# A helical minibinder on the surface of RelE

The binder covered a patch of the addiction module toxin RelE, from Verrucomicrobiota, where a helix lies beside β-strands and basic side chains border hydrophobic ones. Helices 1 and 3 of the binder formed the interface. All structures and outcomes described here were predicted by a structural model and remain unverified by measurement.

Target sequence: MRLLLSRKISRKEFGRILPADDLAVLQRTARVVLATPIAGSGLPKGTRLLKAYGTSRSGPKRVIYLLAVAENDLFLLFYRDKNDPLGANATMKNPAFRTQLHRYLDLLQQDIQANAVDPIPLA

Starting binder: DKYLIAKRLEKAFVKYYEELYNKLKDKKKKKKLEKILKEFKKEFNKQAKEYLKVVAEGDEEKIEDSQQKLQLIVSNYMKKLEEAAQ

Folding the sequences together gives this model.
């Protein structure tokens, strides 16, 4: 399994620098997230939406991943505080979540086509 | 299936434990990892019993809250393993 970070998504979620404590949350959640699928619609074919929970120094986090099942590639979509409106209600029943999900899927597709996706080591 | 989530989370944690354990040569660090696994299983199994009760009751909000607790236990003990393996 590869954990992959789109450069456009990384810029939106972390700005210029991914803090080490948040990187550790991504690495830990990636190892268990296959246990926790969530409902998704309008996803690219052969993909699954996954939700995980973690804690960094800045508090509790919600993490949303897109899994490309055949490739076993895990793409970060959202990394949000529990109190962030998307973090608090990360579900397809939330119209704001659906809108941002499709926007971030477009950003991911652009970065895949541009070869602007970087692996994050899991070890 | 909601009934399988706790089992899958425990399996993922044990797999990570085994990866770290098998790389170590230091017997003192290995014993620390063994203690952490024992503590994890005790805390995780207690919460997993509550999770199964909540799943059986069918309240979606309580199910999500209980699932979050399971994942946080896994994450916290993974951090303990990493610190002890250093």
């Amino acid at each position: 399994m590869r954990l992959l970070l789109s450069r456009k998504i990384s810029r939106k979620e972390f700005g210029r620098i991914l803090p080490a404590d948040d990187l550790a949350v991504l690495q830990r959640t990636a190892r268990v997230v296959l246990a926790t699928p969530i409902a998704g619609s309008g996803l690219p074919k052969g993909t699954r939406l996954l939700k995980a929970y973690g804690t960094s120094r800045s508090g509790p986090k919600r993490v949303i991943y897109l899994l490309a099942v055949a490739e076993n590639d895990l793409f970060l979509l959202f990394y949000r505080d529990k109190n962030d409106p998307l973090g608090a209600n990360a579900t397809m029943k939330n119209p704001a979540f659906r809108t941002q999900l499709h926007r971030y899927l477009d950003l991911l597709q652009q970065d895949i086509q541009a070869n602007a996706v970087d692996p994050i080591p899991l070890a | 299936d909601k009934y399988l989530i706790a089992k899958r989370l425990e399996k993922a944690f044990v797999k990570y434990y085994e990866e770290l354990y098998n790389k170590l040569k230091d017997k003192k660090k290995k014993k620390k990892l063994e203690k952490i696994l024992k503590e994890f299983k005790k805390e995780f199994n207690k919460q997993a019993k509550e999770y199964l009760k909540v799943v059986a009751e069918g309240d979606e909000e309580k199910i999500e809250d209980s699932q979050q607790k399971l994942q946080l236990i896994v994450s916290n003990y993974m951090k303990k393993l990493e610190e002890a393996a250093q």

## The strand face and the binder's scaffold

The first trial changed Q to E at binder position 68, where the glutamine lay against the target's Y53 and hydrogen-bonded to its R62. The complex was predicted to form more readily, and the variant became the best design so far. E68 kept the Y53 contact and formed salt bridges with the target's R62 and K82, suggesting that a negative charge suited this basic corner.

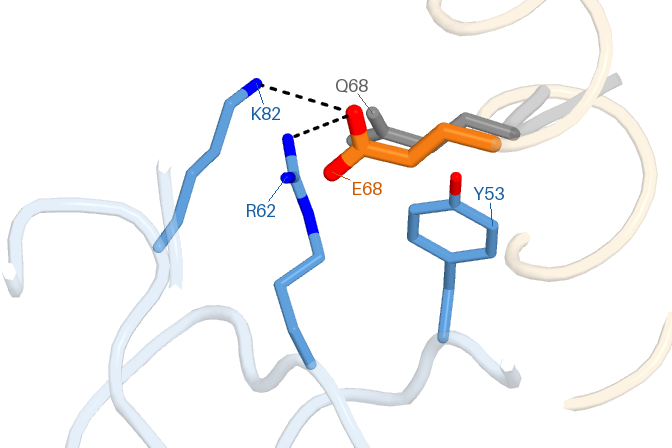
Q to E at position 68 with target Y53, R62 and K82; the old side chain is gray, the new one orange and target residues blue. The close-ups each come from a single predicted structure, whose polar contacts are dashed; the text goes by what most predictions agree on, which may be fewer bonds.

Next came K to L at position 7, a helix 1 site without lasting target contact. With this applied, predicted binding was reduced, and the mutation was dropped. Leucine made no contact either, and the binder's Q71 lost its packing on target A52, for reasons the contacts left unclear.

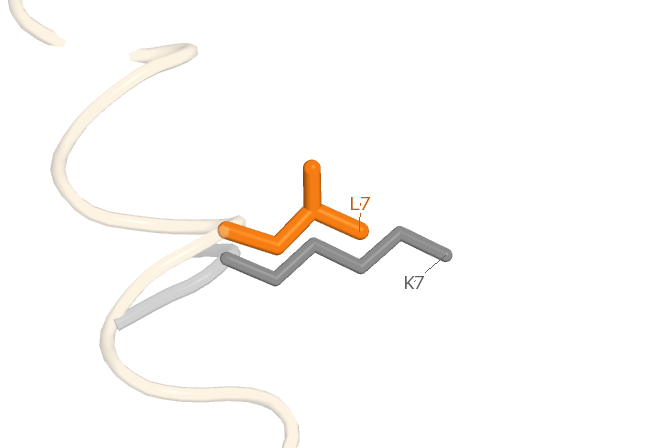
K to L at position 7, with no target residue close enough to draw.

N to D at position 45 altered a helix 2 residue away from the interface. The variant was expected to track the best design so far closely and was not kept. Aspartate likewise stayed clear of the target.

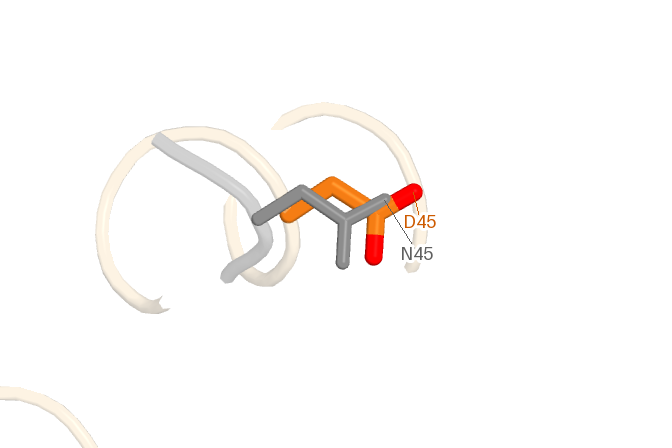
N to D at position 45, with no target residue nearby.

One trial combined Y to W at position 16, Q to T at 67, E to I at 68 and E to Q at 82. Y16 had rested on target R31, Q67 had grazed T36 and Y53, and the glutamates had held salt bridges, E68 with R62 and K82, and E82 with R28. Computed affinity was far lower, and the set was discarded. No reliable pose emerged. The lost acids may have mattered, but no single mutation could be blamed.

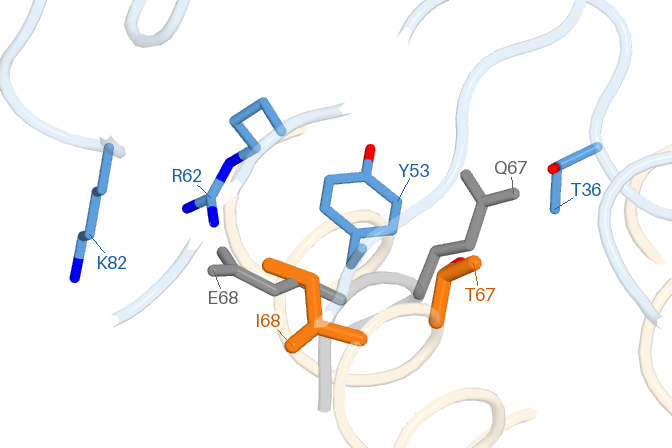
E to I at position 68 and Q to T at 67, with target T36, Y53, R62 and K82.

## The middle of helix 3

The next variant carried I to V at position 5, Q to M at 71, N to D at 76 and E to D at 83. I5 had brushed target A35 and T36, Q71 had packed on A52 and Y53 and hydrogen-bonded to the Y53 backbone, and the others had no steady contact. Modelled binding appeared enhanced, and all were carried forward. V5 now met the target's T36 and P37, M71 its T36, A52 and Y53, and D76 just reached T55, while the binder's V74 settled against V32. Better hydrophobic packing was a plausible cause, though no mutation was isolated.

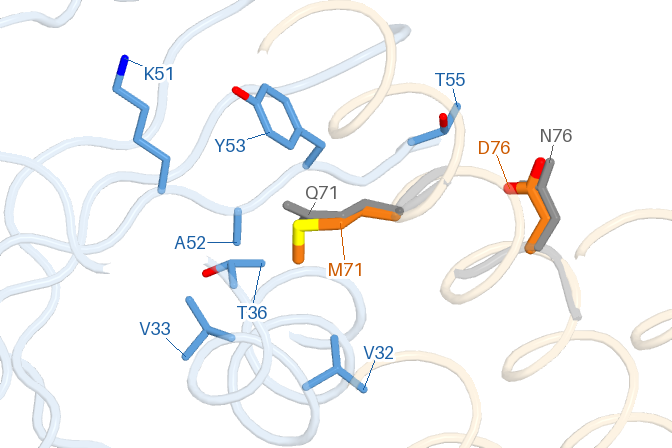
Q to M at position 71 and N to D at 76, with target residues including T36, A52, Y53 and T55.

L to N at position 72 replaced a leucine lying on target Y53 and G54. The complex was predicted to form less readily, so leucine stayed. Asparagine only skimmed Y53, G54 and T55, and the binder's V74 lost target V32, although E64 gained packing on Y53. This stretch of strand probably favored a nonpolar cover.

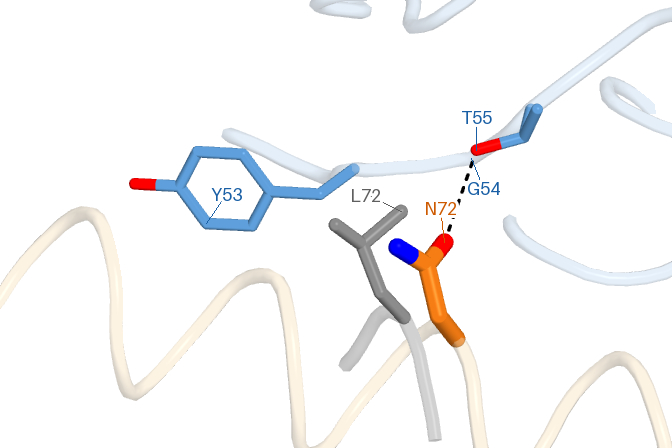
L to N at position 72, with target Y53, G54 and T55.

S to T at position 75 changed a serine in faint contact with target R28, Y53, G54 and T55. With threonine in place, predicted binding was enhanced, and the mutation was adopted. T75 packed on R28 and T29 and hydrogen-bonded to the Y53 backbone. The binder's M71 also reached V32 and its D76 bonded to T55, while E64 lost its hydrogen bond to Y53. The added methyl presumably filled space without sacrificing the hydroxyl.

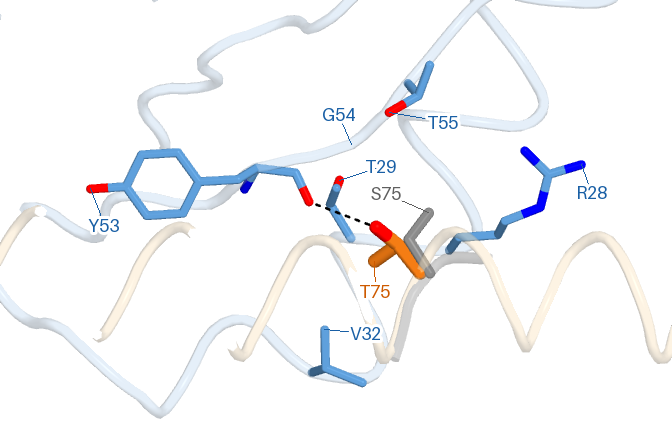
S to T at position 75, with target residues including R28, T29 and Y53.

E to D at position 68 shortened an acid that by then contacted target Y53 and R62. The variant was expected to underperform the best design so far by a wide margin and was rejected. D68 still packed on Y53, hydrogen-bonded to it and formed salt bridges with K51 and R62, but the binder's T75 lost its packing on R28. These contacts hardly explained so large a loss; perhaps the shorter side chain pulled the helix out of position.

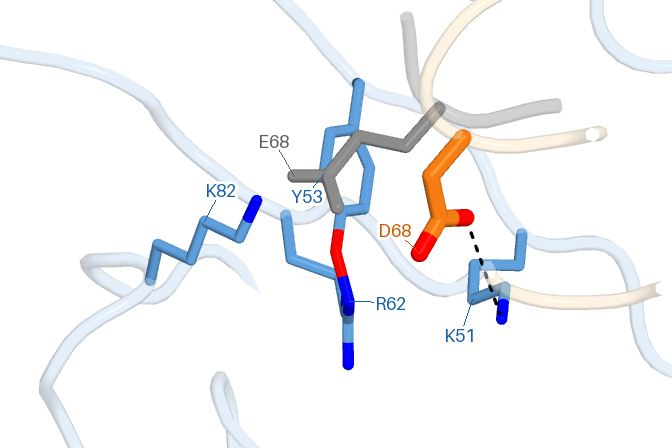
E to D at position 68, with target K51, Y53, R62 and K82.

## Around the target's arginines

L to I at position 9, Y to D at 16, M to E at 78 and K to Q at 79 were tried together. L9 had touched target A35, Y16 R31, M78 both R28 and R31, and K79 R28. Predicted affinity was far lower, and none was retained. The model could not place the binder with confidence. Possibly the acids could not replace large side chains packed along the arginines.

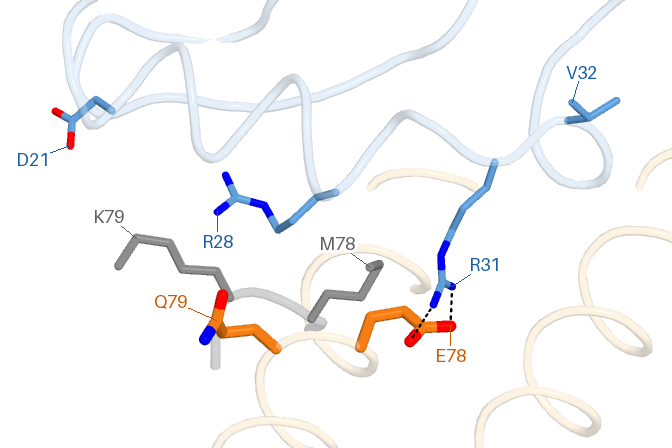
M to E at position 78 and K to Q at 79, with target D21, R28, R31 and V32.

K to A at binder position 32 removed a helix 2 lysine with no steady target partner. Modelled binding appeared unaffected, and the design stayed as it was. Alanine made no contact either.

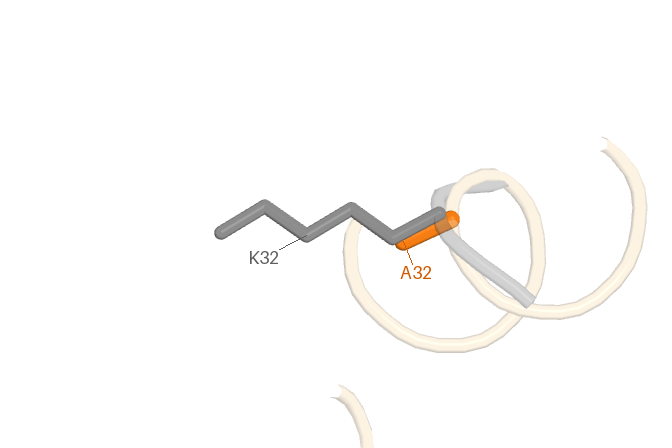
K to A at position 32, with no target residue in range.

T to H at position 75 replaced the threonine that touched target R28, T29 and the Y53 backbone. The complex was predicted to form about as readily, and threonine remained. Histidine hydrogen-bonded to R28 and packed on R28, G54 and T55, perhaps offsetting the lost contacts, which included binder M71 with V32 and D76 with T55.

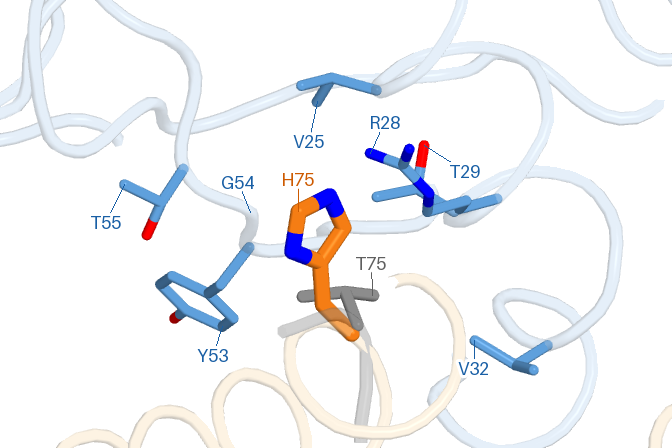
T to H at position 75, with target residues including R28, G54 and T55.

The same threonine, with the same partners, then underwent T to I at position 75. Predicted binding was reduced, and the mutation was set aside. Isoleucine still packed on target R28 and T29 but could not bond to the Y53 backbone, and binder D76 lost its bond to T55. The site apparently needed hydrogen bonding as well as bulk.

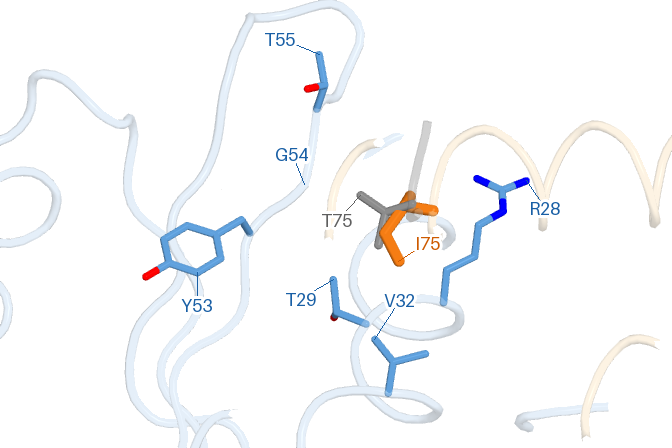
T to I at position 75, with target residues including R28, T29 and Y53.

K to Q at position 79, where lysine lay against target R28, was now tested alone. The variant was expected to match the best design so far and was not adopted. Glutamine packed similarly, so the charge seemed dispensable, and this mutation alone was unlikely to explain the earlier combined loss.

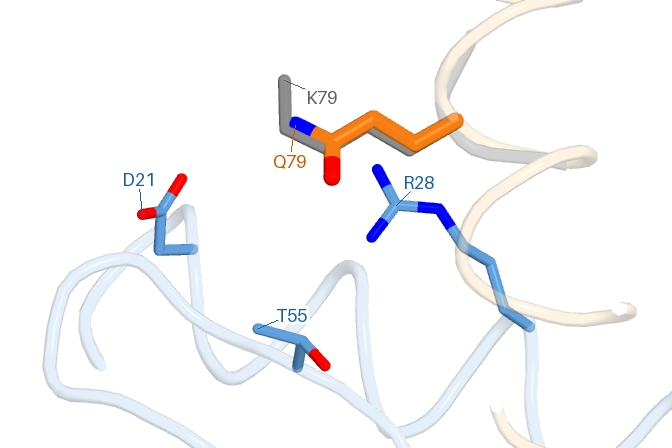
K to Q at position 79, with target D21, R28 and T55.

Another trial joined E to D at position 60, M to I at 71, D to T at 76 and E to M at 82. E60 had no steady partner, whereas M71 touched target V32, A52 and Y53, D76 bonded to T55, and E82 paired with R28. Computed affinity fell sharply, and the variant was abandoned. Its pose was uncertain, and disturbed packing could not be separated from lost polar contacts as the cause.

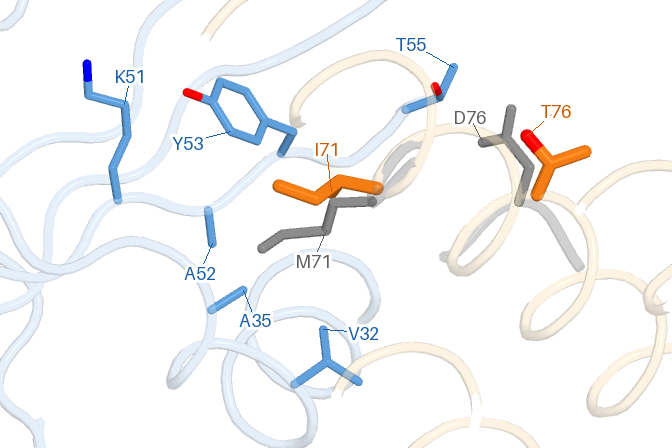
M to I at position 71 and D to T at 76, laid onto the earlier pose, with target residues including V32, A52, Y53 and T55.

## The target helix and the margins of the site

V to F at position 5 enlarged a residue that by now only brushed target A35. Modelled binding appeared unchanged, so valine stayed. Phenylalanine packed on A35, T36 and P37, suggesting that extra contact at this edge added little.

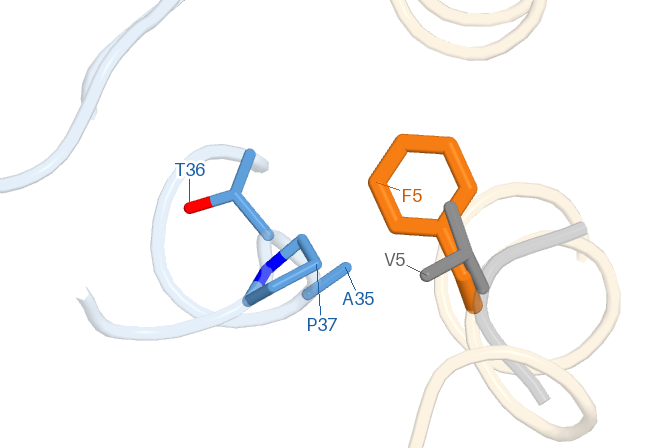
V to F at position 5, with target A35, T36 and P37.

K to G at binder position 28 altered another helix 2 lysine outside the interface. The complex was predicted to form about as readily, and the mutation was not kept. Glycine also left the target untouched.

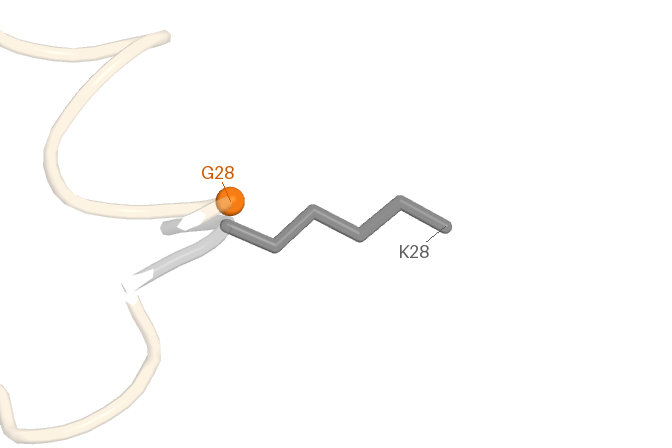
K to G at position 28, with no target residue near enough to show.

Y to D at position 16, E to V at 60, T to Y at 75 and M to E at 78 came together. Y16 and M78 had covered target R31, M78 and T75 had touched R28, T75 also met T29 and Y53, and E60 was free. Predicted binding was greatly reduced, and the set was dropped. No dependable pose was found. The recurring acids at 16 and 78 were suspects, but tyrosine might also have crowded position 75.

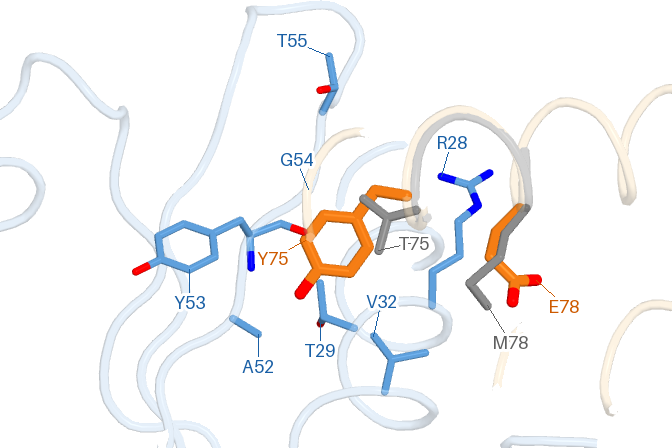
T to Y at position 75 and M to E at 78, laid onto the earlier pose, with target residues including R28, T29 and Y53.

E to L at binder position 82 replaced the glutamate that packed on target R28 and formed a salt bridge with it. The variant was expected to underperform the best design so far, and glutamate was retained. Leucine made no lasting contact, implying that charge had held this side chain to the arginine.

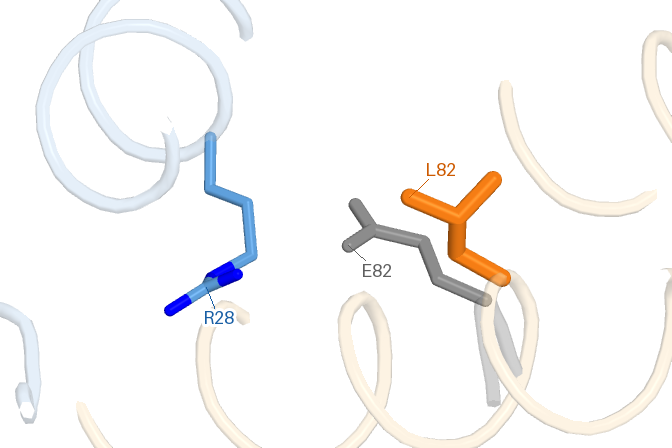
E to L at position 82, with target R28.

L to T at position 9, A to V at 12, D to E at 76 and E to K at 82 altered residues contacting target A35, V32, T55 and R28, respectively. Predicted affinity was far lower, and the variant was rejected. The binder had no well-defined pose. Repulsion between the new lysine and R28 was one possible cause, and altered helix 1 packing another.

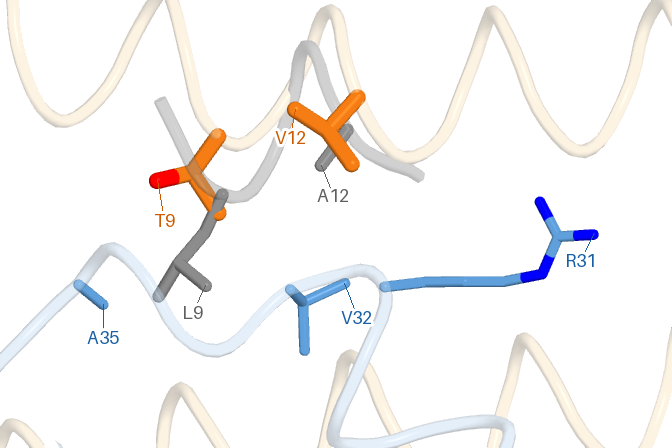
L to T at position 9 and A to V at 12, laid onto the earlier pose, with target R31, V32 and A35.

## The interface as a whole

The best design overall carried V5, E68, M71, T75, D76 and D83. It had a confidently modelled interface and was predicted to bind far better than the starting design.

Final binder: DKYLVAKRLEKAFVKYYEELYNKLKDKKKKKKLEKILKEFKKEFNKQAKEYLKVVAEGDEEKIEDSQEKLMLIVTDYMKKLEDAAQ

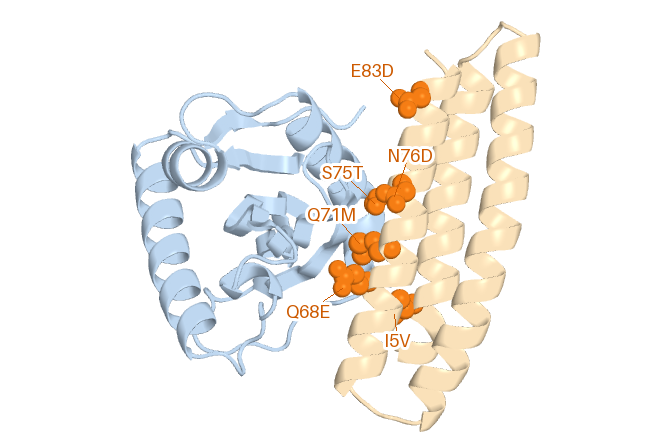
The final complex, with the target pale blue, the binder pale orange and side chains that differ from the start as orange spheres.

The predictions favored a packed center on helix 3 with an acid at either end. Binder position 68 preferred glutamate, facing target R62, over glutamine and especially aspartate, while position 82 preferred glutamate to leucine opposite R28. Between them, position 72 favored nonpolar leucine over Y53 and G54, and position 75 a side chain able both to pack and to hydrogen-bond, such as threonine or histidine.

The binder's M71, D76 and M78, and L9, A12 and Y16 on helix 1, also carried the interface but were changed only in groups, leaving their individual requirements uncertain. Its E19, paired with target R31, was never varied. Positions 5, 28, 32, 45 and 79 tolerated the substitutions tried without predicted gain. The predictions argued against removing or shortening the flanking acids, placing asparagine at 72, isoleucine at 75 or leucine at 7, and changing several of the central contacts at once.